# Single-residue edits at the interface of a minibinder and an asterid F-box protein

The target was an F-box protein from asterids, shown here as a sequence that may be only one of its domains.

Target sequence: MDDDSTSRLVRYAYALKDLDISKSRWGCQITDNGLYQLSTAKCIINLSSISLWGMTGITDKGVIQLISRANSLQHLNIGGTFITDESVFAIANSCPHLKSVVLWGCRHVTENGLAVLVNKCPKLMTINVWGMRVPFDFFLTLLTIRPALQIVPQSILNMGNIPLLPVF

Starting minibinder: GPEYEKIAKEHEKRMVDVAYAKGEDAYDRILDIAFELQNILSDLGVSEEIKDKIFDPIHVKLVIAAHQ

Predicted complex (target, then binder):
């Protein structure tokens, strides 16, 4: 599915609550232009779940455009992308009802993004941080603030005093 | 056992081997292999719960390798 096909499909799907435009097995053809087109869809304000998994062709600019309109989101998968803290700040500011977020392999997102996200999204229950470059002791800090937060992988919390280094 | 378990073990070994080799691009190579595995598991219809159970032990092994 490419940017044009995605835009046309979403424009005609009035009742969508769940949108999965994940990267296909062999490539992602969706760019920031596709995200902009999705942001104009009538259903965007009602979406509760979006997956952008593996969309290596998008940047913070496209994500910010999309997420600013998706204020009802409860579940977001944006793993395997090259977003930075800028996207995470926008998610935190635009999606106050967020319950789960997948940041799997988001190599450019830091503890600063995570701190803002947890602080501004009071309903956040689950966060997937597999493969992120975030120190272990930062996750201990998050759990001090939000003890009920479920951090995936759960083994990340069983590392004791070993610093959480990025996977080499 | 299920086909995905063998595939997951094969990808785990590749990631762990890269981690022990400690090349300057090891992190990015490991993520590329992990990303490939995620997509294969999705194509096979593996649930998110099972994917989490696959990737949790891989994370542990990679942290151990990074500290060797």
């Amino acid at each position: 599915m490419d940017d044009d096909s995605t835009s046309r499909l979403v424009r005609y799907a009035y009742a969508l609550k769940d949108l999965d435009i994940s990267k296909s097995r062999w490539g992602c053809q969706i760019t920031d232009n596709g995200l902009y087109q999705l942001s104009t869809a009538k259903c965007i304000i009602n979406l509760s779940s979006i997956s952008l998994w593996g969309m290596t062709g998008i940047t913070d600019k496209g994500v910010i455009q999309l997420i600013s309109r998706a204020n009802s989101l409860q579940h977001l998968n944006i793993g395997g992308t090259f977003i930075t803290d800028e996207s995470v700040f926008a998610i935190a500011n635009s999606c106050p009802h967020l319950k789960s977020v997948v940041l799997w392999g988001c190599r450019h997102v830091t503890e600063n993004g995570l701190a803002v996200l947890v602080n501004k999204c009071p309903k956040l229950m689950t966060i997937n941080v597999w493969g992120m470059r975030v120190p272990f002791d930062f996750f201990l800090t998050l759990l001090t603030i939000r003890p009920a937060l479920q951090i995936v992988p759960q083994s990340i919390l069983n590392m004791g005093n070993i610093p959480l280094l990025p996977v080499f | 056992g299920p086909e995905y378990e063998k595939i997951a073990k094969e990808h785990e070994k590749r990631m762990v081997d890269v981690a022990y080799a400690k090349g300057e691009d090891a992190y990015d190579r490991i993520l590329d292999i992990a990303f490939e595995l995620q997509n294969i598991l999705s194509d096979l219809g593996v649930s998110e719960e099972i994917k989490d159970k696959i990737f949790d032990p891989i994370h542990v092994k990679l942290v151990i390798a990074a500290h060797q």

Both the structures and the effects on binding were computed, as a model's judgement of each interface, and none was measured.

## The tryptophan patch and the neighbouring arginine

The first mutant carried F55W, in helix 3 of the binder. In the starting design, which was the current lead, Phe55 lay against the target's Trp104 and Trp130, and its backbone hydrogen-bonded to Trp130. Our calculations indicated that F55W strongly disfavored complex formation with the target, so the starting design was kept. Trp55 still touched both tryptophans, but the backbone hydrogen bond was gone, and nearby Asp56 lost its contact with Pro153 and its hydrogen bond to the backbone of Gln154. The larger indole was probably too bulky to fit without disturbing its neighbours.

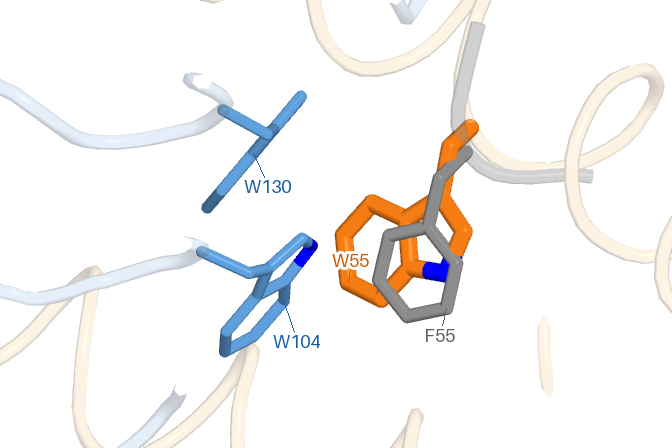
Close-up of F55W, with the old side chain in gray, the new one in orange and the target's Trp104 and Trp130 in blue. Each close-up shows one of several predicted models, with close polar atoms joined by dashes; a bond that most other predictions lack is treated as absent in the text.

L31N changed a residue in helix 2 of the binder. Leu31 rested on the target's Gly105 and Arg107. With L31N made, recognition of the target was predicted to deteriorate severely, and the lead did not change. The model could not place this mutant reliably, so there were no new contacts to interpret. Asparagine is close to leucine in size but polar, and the likeliest cause was the loss of a greasy side chain from a buried spot.

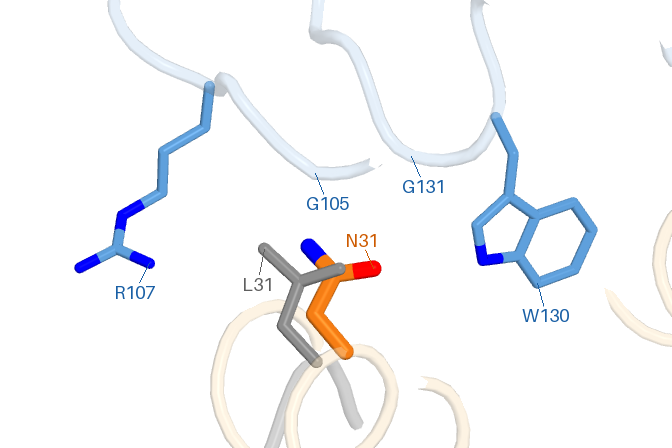
Close-up of L31N, with the target's Gly105, Arg107, Trp130 and Gly131 drawn.

F35N lay one helical turn further along helix 2. Phe35 reached four target residues: Trp53, Gly54, Gly80 and Trp104. In the model, F35N left the hold of the binder on the target about as it was, and the starting design remained the lead. Asn35 kept only Trp104, and Val60, elsewhere in the binder, let go of Met159. That so much contact could vanish at so little predicted cost suggested that the aromatic ring contributed modestly here.

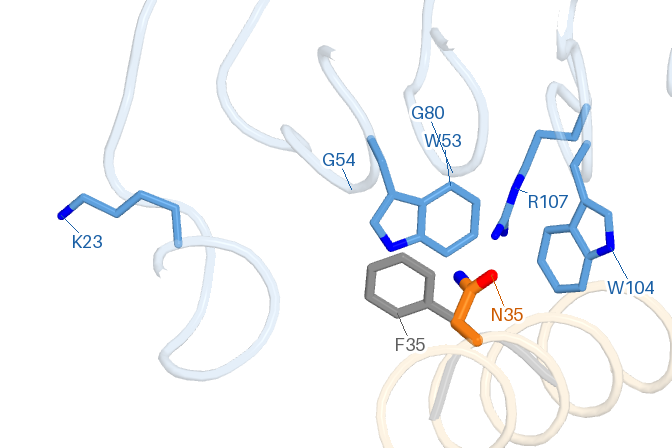
Close-up of F35N, with target residues including Trp53, Gly54, Gly80 and Trp104 drawn.

## Around Arg107 and Phe168

Y27L also fell in helix 2. Tyr27 touched the target's Arg107, Arg133 and Phe168, and its side chain hydrogen-bonded to the backbone of Gly131. The Y27L mutant was predicted to associate with the target far less readily than the current lead, which stayed in place. No dependable pose emerged, so the replacement's contacts could not be read. Leucine lacks both the aromatic ring and the hydroxyl of tyrosine, and this edit alone could not show which of the two mattered.

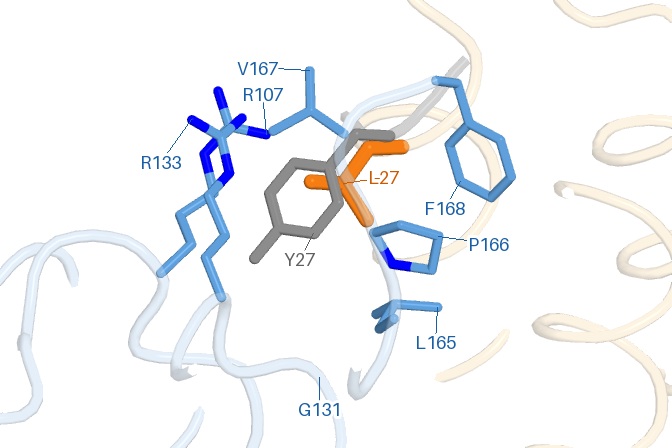
Close-up of Y27L, with target residues including Arg107, Gly131, Arg133 and Phe168 drawn.

L31F returned to the position facing the target's Gly105 and Arg107, this time keeping the side chain hydrophobic but making it larger. The predicted affinity class for L31F was severely compromised, and the starting design was retained. Phe31 kept Gly105 and added Gly80 and Trp104, but lost Arg107; Ile58 in helix 3 also came away from Trp130. Hydrophobicity was evidently not sufficient in the model, and the ring was probably too large for the space leucine had filled.

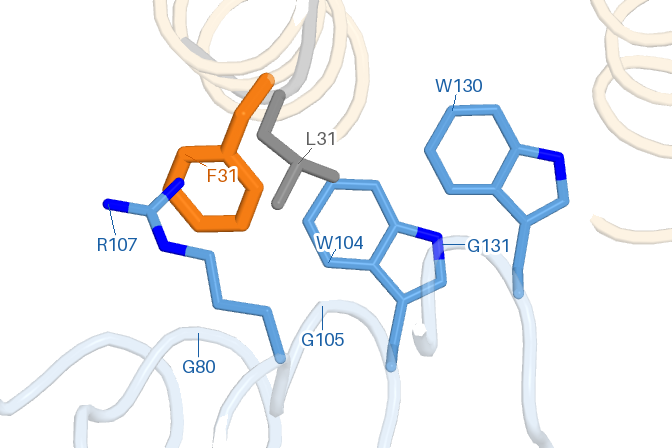
Close-up of L31F, with target residues including Gly80, Trp104, Gly105 and Arg107 drawn.

A19K was made in helix 1, where Ala19 had no lasting contact with the target. Model output for A19K showed predicted binding essentially unaltered, and the lead stood. Lys19 made no lasting contact either, yet the binder's pose shifted. Asp28 gained a salt bridge with the target's Arg133 and Leu31 reached Trp104 and Trp130, while Tyr27 lost Arg107 and Phe168, and Ile30 lost Phe168. These gains and losses may roughly have cancelled.

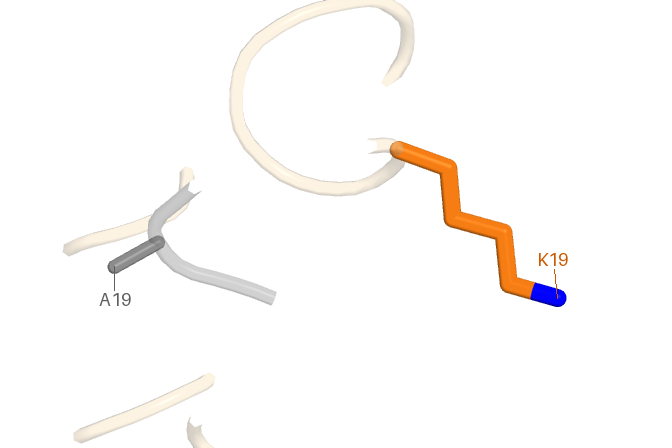
Close-up of A19K, with the old binder laid onto the new pose and no target residue near enough to be drawn.

Y27F removed only the hydroxyl of Tyr27, the group behind its hydrogen bond to the backbone of Gly131, and left the ring that lay against Arg107, Arg133 and Phe168. Our calculations indicated that Y27F was close to neutral toward complex formation with the target, and the starting design was carried on. Phe27 held on to Arg133 and Phe168, picked up Val167 and lost Arg107 along with the hydrogen bond. Set beside Y27L, this suggested that the aromatic ring mattered more than the hydroxyl.

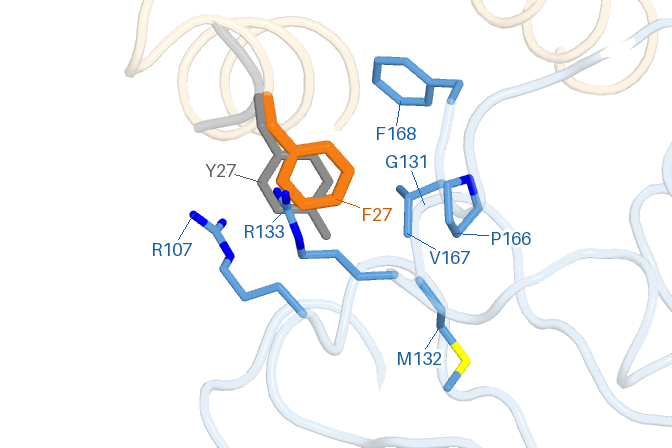
Close-up of Y27F, with target residues including Arg107, Gly131, Arg133, Val167 and Phe168 drawn.

## From Trp130 to the Ser155 loop

A34F altered a small residue of helix 2 that sat against the target's Trp104 and Trp130. With A34F in place, recognition of the target was expected to deteriorate markedly, so the lead was unchanged. The model gave no trustworthy placement for the mutant, and its contacts stayed unknown. The likely problem was size: phenylalanine is much larger than alanine, and the two tryptophans probably left little room for it.

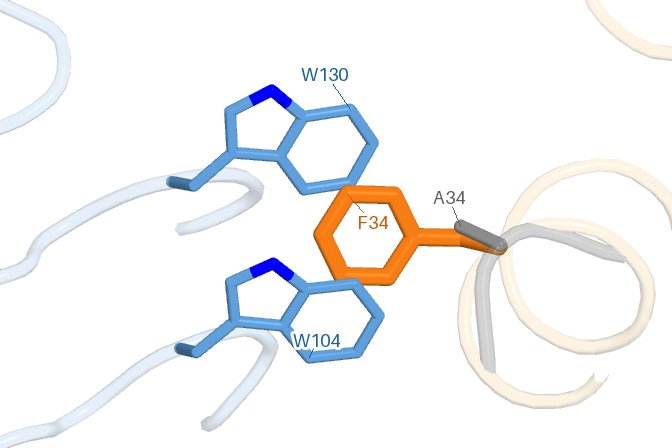
Close-up of A34F, with the variant laid onto the earlier design's pose and the target's Trp104 and Trp130 drawn.

D56S lay in helix 3. Asp56 touched the target's Pro153 and Ser155, its side chain hydrogen-bonded to Ser155 and to the backbone of Gln154 and Ser155, and its own backbone hydrogen-bonded to Ser155. D56S left the binder's predicted hold on the target far looser than in the current lead, which was kept. Ser56 retained a single hydrogen bond to Ser155, and contacts made by Gln38, Asp52 and Ile58 were lost as well. Serine is shorter than aspartate and uncharged, so it was probably a poor substitute in this hydrogen-bonding network.

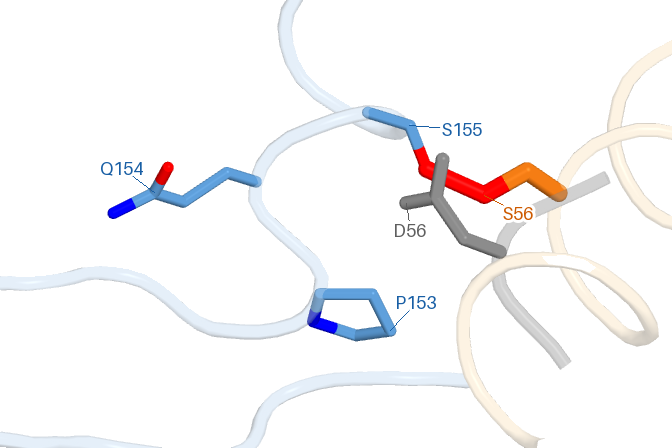
Close-up of D56S, with the target's Pro153, Gln154 and Ser155 drawn.

L31V shortened the side chain that met the target's Gly105 and Arg107 while keeping it hydrophobic. The L31V mutant was predicted to associate with the target far less readily than the current lead, and was not carried forward. Its pose was too uncertain for contacts to be assigned. Valine is smaller than leucine, so it may have filled the site poorly, just as phenylalanine may have overfilled it.

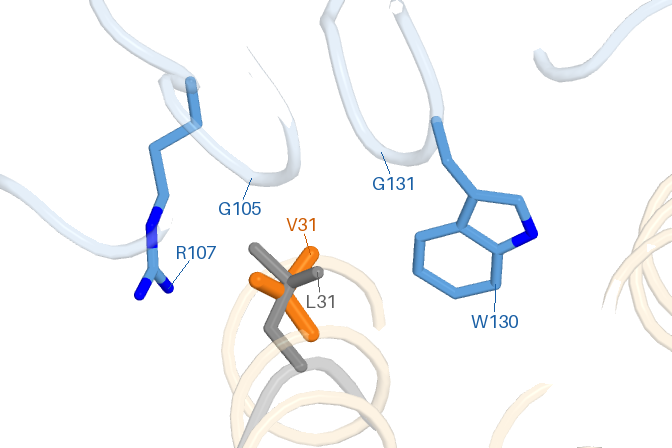
Close-up of L31V, with the target's Gly105, Arg107, Trp130 and Gly131 drawn.

## Aromatic size, charge and bulk along helices 2 and 3

Y27W kept an aromatic group at the position that met Arg107, Arg133 and Phe168, but enlarged it. The predicted affinity class for Y27W was compromised, plainly though less drastically than for Y27L, and the starting design remained the lead. Trp27 preserved the hydrogen bond to the backbone of Gly131 and touched Gly131 and Arg133, but gave up Arg107 and Phe168. His67 in helix 3 also lost Ile162 and Leu165. An aromatic side chain larger than a single ring probably fitted less well here.

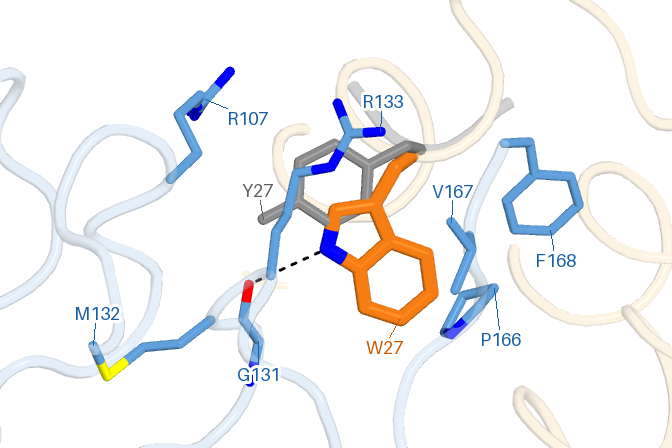
Close-up of Y27W, with target residues including Arg107, Gly131, Arg133 and Phe168 drawn.

D56N replaced the same hydrogen-bonding aspartate in helix 3 with a neutral residue of nearly identical size. Model output for D56N indicated impaired binding to the target, a plain loss but a smaller one than for D56S, and the lead held. Asn56 kept contact with Ser155 and a hydrogen bond to it, but lost Pro153 and the hydrogen bonds to the backbone of Gln154 and Ser155. Phe55 lost its backbone hydrogen bond to Trp130 too. The common factor in D56S and D56N was the missing negative charge, which probably helped to anchor this loop.

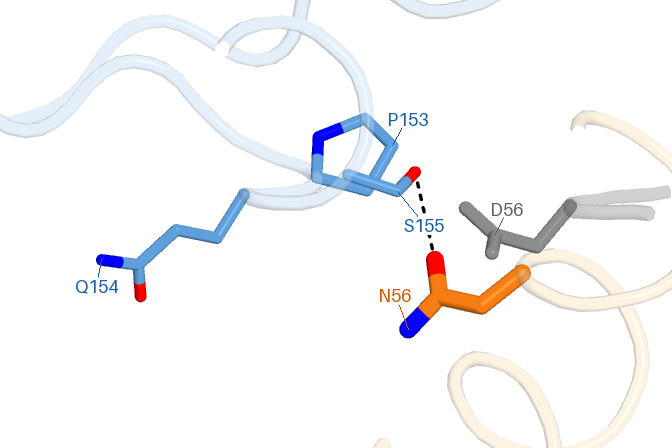
Close-up of D56N, with the target's Pro153, Gln154 and Ser155 drawn.

L31R put a long, positively charged side chain where leucine had met Gly105 and Arg107. Our calculations indicated that L31R strongly disfavored complex formation with the target, and the starting design went forward again. No reliable pose was obtained. Placing a positive charge beside the target's own Arg107 was probably unfavorable, in addition to the loss of leucine's hydrophobic fit.

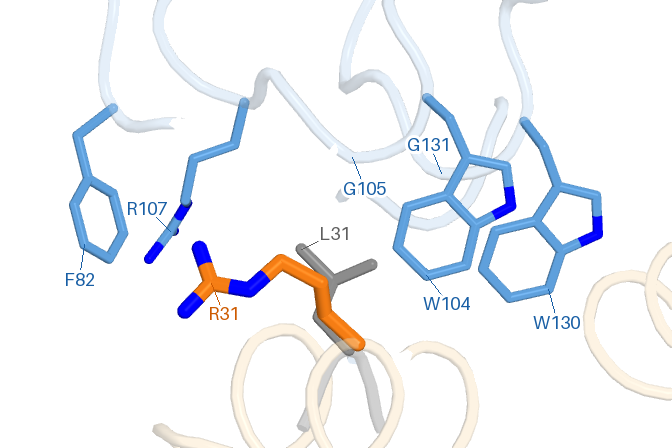
Close-up of L31R, with target residues including Trp104, Gly105, Arg107 and Trp130 drawn.

A34L tried a mid-sized hydrophobic residue in place of the alanine between helix 2 and the target's Trp104 and Trp130. With A34L made, recognition of the target was predicted to deteriorate severely, leaving the lead as before. Again the model could not settle the complex, so no contacts could be compared. As with A34F, added bulk was the simplest explanation.

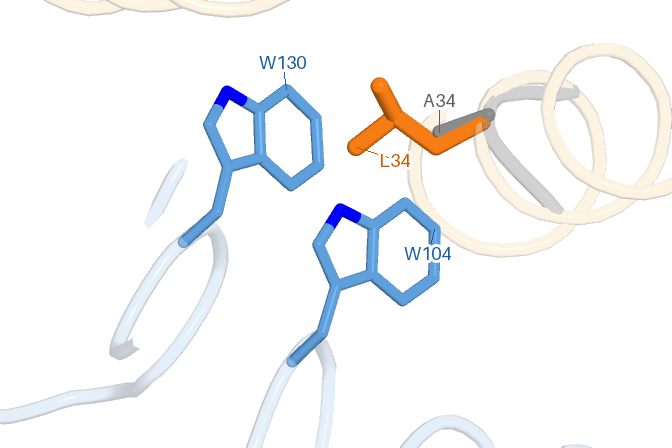
Close-up of A34L, with the variant laid onto the earlier design's pose and the target's Trp104 and Trp130 drawn.

F55V trimmed the helix 3 phenylalanine that touched Trp104 and Trp130 and hydrogen-bonded to Trp130 through its backbone. F55V left the predicted hold of the binder on the target looser than in the current lead, which was retained. Val55 reached only Trp130, without the backbone hydrogen bond, and Asp56 again lost Pro153 and the backbone of Gln154. Leu31 gained both tryptophans, which evidently did not compensate. Valine was probably too small, and has no ring to set against the tryptophans.

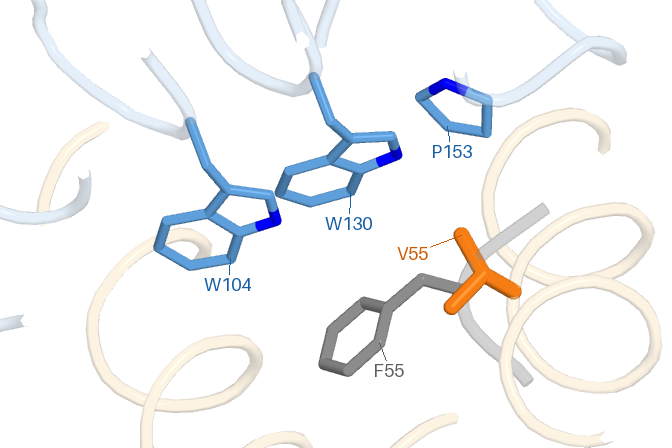
Close-up of F55V, with the target's Trp104, Trp130 and Pro153 drawn.

A34I placed a branched hydrophobic residue at the alanine position beside Trp104 and Trp130. The A34I mutant was predicted to associate with the target far less readily than the current lead, so the starting design was kept. Its pose could not be trusted in detail. Like leucine and phenylalanine, isoleucine is bulkier than alanine, and crowding remained the likeliest cause.

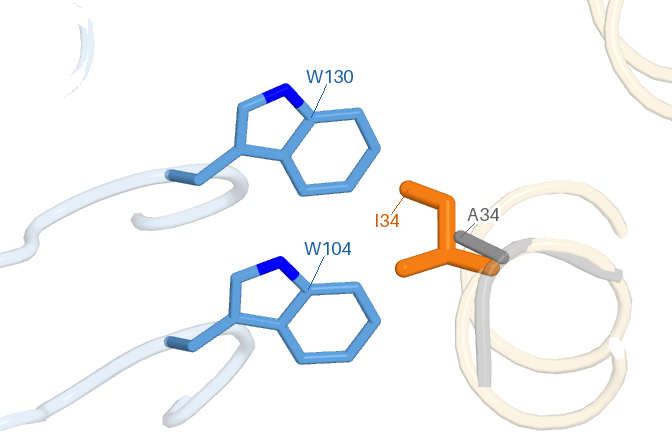
Close-up of A34I, with the variant laid onto the earlier design's pose and the target's Trp104 and Trp130 drawn.

## The outer face of helix 2 and the end of helix 3

A26W enlarged a helix 2 residue that had no lasting contact with the target. The predicted affinity class for A26W was unaltered, to within a small margin, and the lead did not move. Trp26 made no lasting contact either. Elsewhere, Asp52 lost Val152, and His67 exchanged Ile162 for Pro166. A large side chain was apparently tolerated here because it did not have to fit against the target.

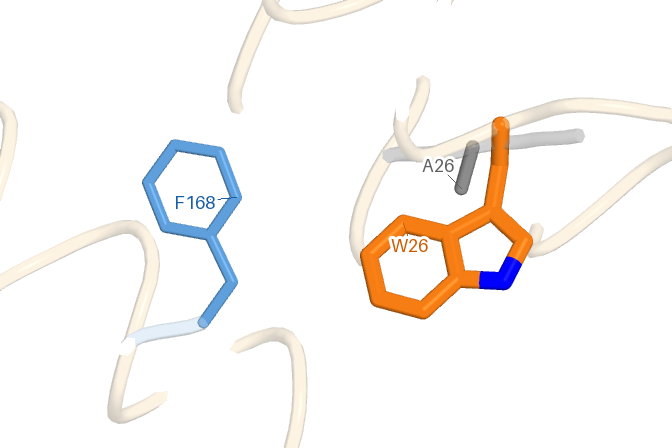
Close-up of A26W, with the target's Phe168 drawn.

V63Y was made near the end of helix 3, where Val63 touched the target's Met159 and Ile162. Model output for V63Y indicated improved binding to the target, a plain gain, and V63Y became the current lead. Tyr63 kept both contacts and added Leu165 and Pro166, while Val60 lost Met159 and His67 lost Ile162. The larger aromatic side chain probably covered more of this hydrophobic surface.

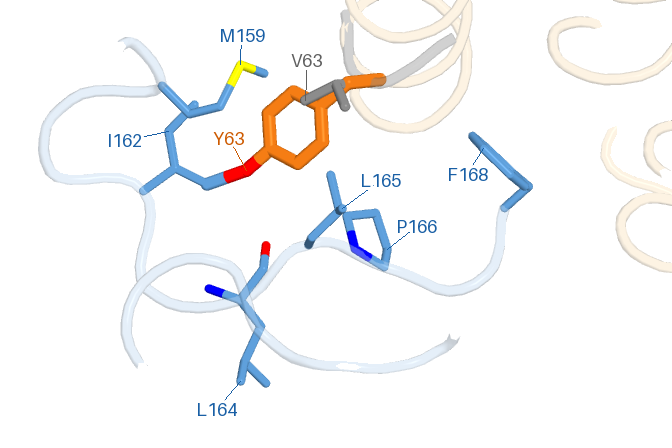
Close-up of V63Y, with target residues including Met159, Ile162, Leu165 and Pro166 drawn.

P57K was then added to the V63Y design. Pro57, in helix 3, had no lasting contact with the target. Our calculations indicated that P57K favored complex formation with the target, again by a plain margin, and the edit was carried forward. Lys57 made no lasting contact of its own; nearby His59 gained Ser155 and lost Trp130. That exchange does not clearly explain the gain, and the cause remained open.

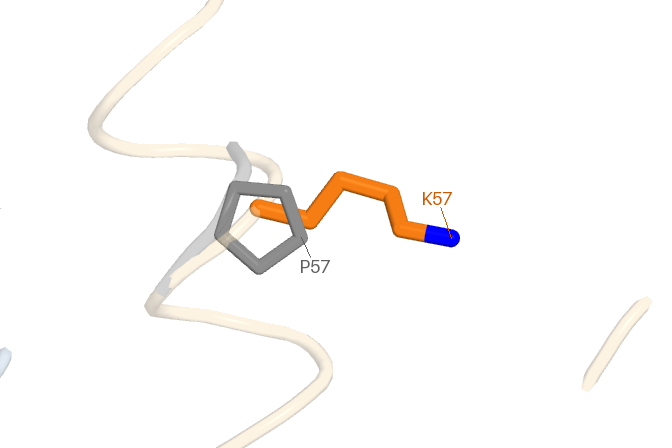
Close-up of P57K, with no target residue near enough to be drawn.

## The final design

The best design overall was the V63Y/P57K mutant, which was predicted to bind far better than the starting design.

Final minibinder: GPEYEKIAKEHEKRMVDVAYAKGEDAYDRILDIAFELQNILSDLGVSEEIKDKIFDKIHVKLYIAAHQ

Its modelled interface was confident and kept the starting contacts of Tyr27, Ala34, Phe35 and Phe55. Tyr63 rested on the target's Met159 and Ile162, but its contacts with Leu165 and Pro166 were no longer listed, so those two may not be the source of the gain.

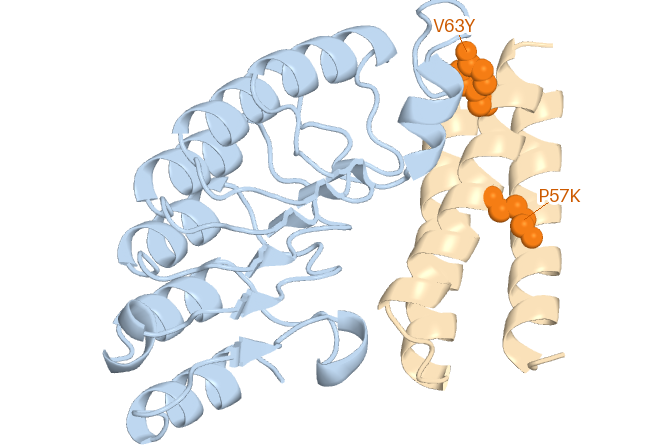
The whole final complex, with the target in pale blue, the binder in pale orange and the side chains that differ from the start as orange spheres.

## What this target wants from a binder

The predictions favored a close-fitting hydrophobic centre around the target's Trp104, Trp130 and Arg107. Position 31 wanted leucine: polar, charged, smaller and larger replacements all failed badly in the model. Position 34 wanted alanine, since every bulkier hydrophobic residue tried there was strongly disfavored. Position 55 favored phenylalanine over both the larger tryptophan and the smaller valine.

At position 27, beside Arg133 and Phe168, a single aromatic ring appeared to be the main need. Tyrosine and phenylalanine were predicted to be about equal, tryptophan worse and leucine much worse. Position 56 favored aspartate facing the Gln154 and Ser155 loop; neutral asparagine and serine both cost predicted binding.

Position 63 benefited from tyrosine against Met159 and Ile162. Lysine at position 57 also helped, but it was tried only alongside Tyr63 and its contacts offer no clear reason. Positions 19, 26 and 35 tolerated the one change tried at each, so they may offer room for other design needs. For this target, then, the predictions advise against adding bulk beside the two tryptophans, placing polar or charged groups at position 31, or removing the negative charge at position 56.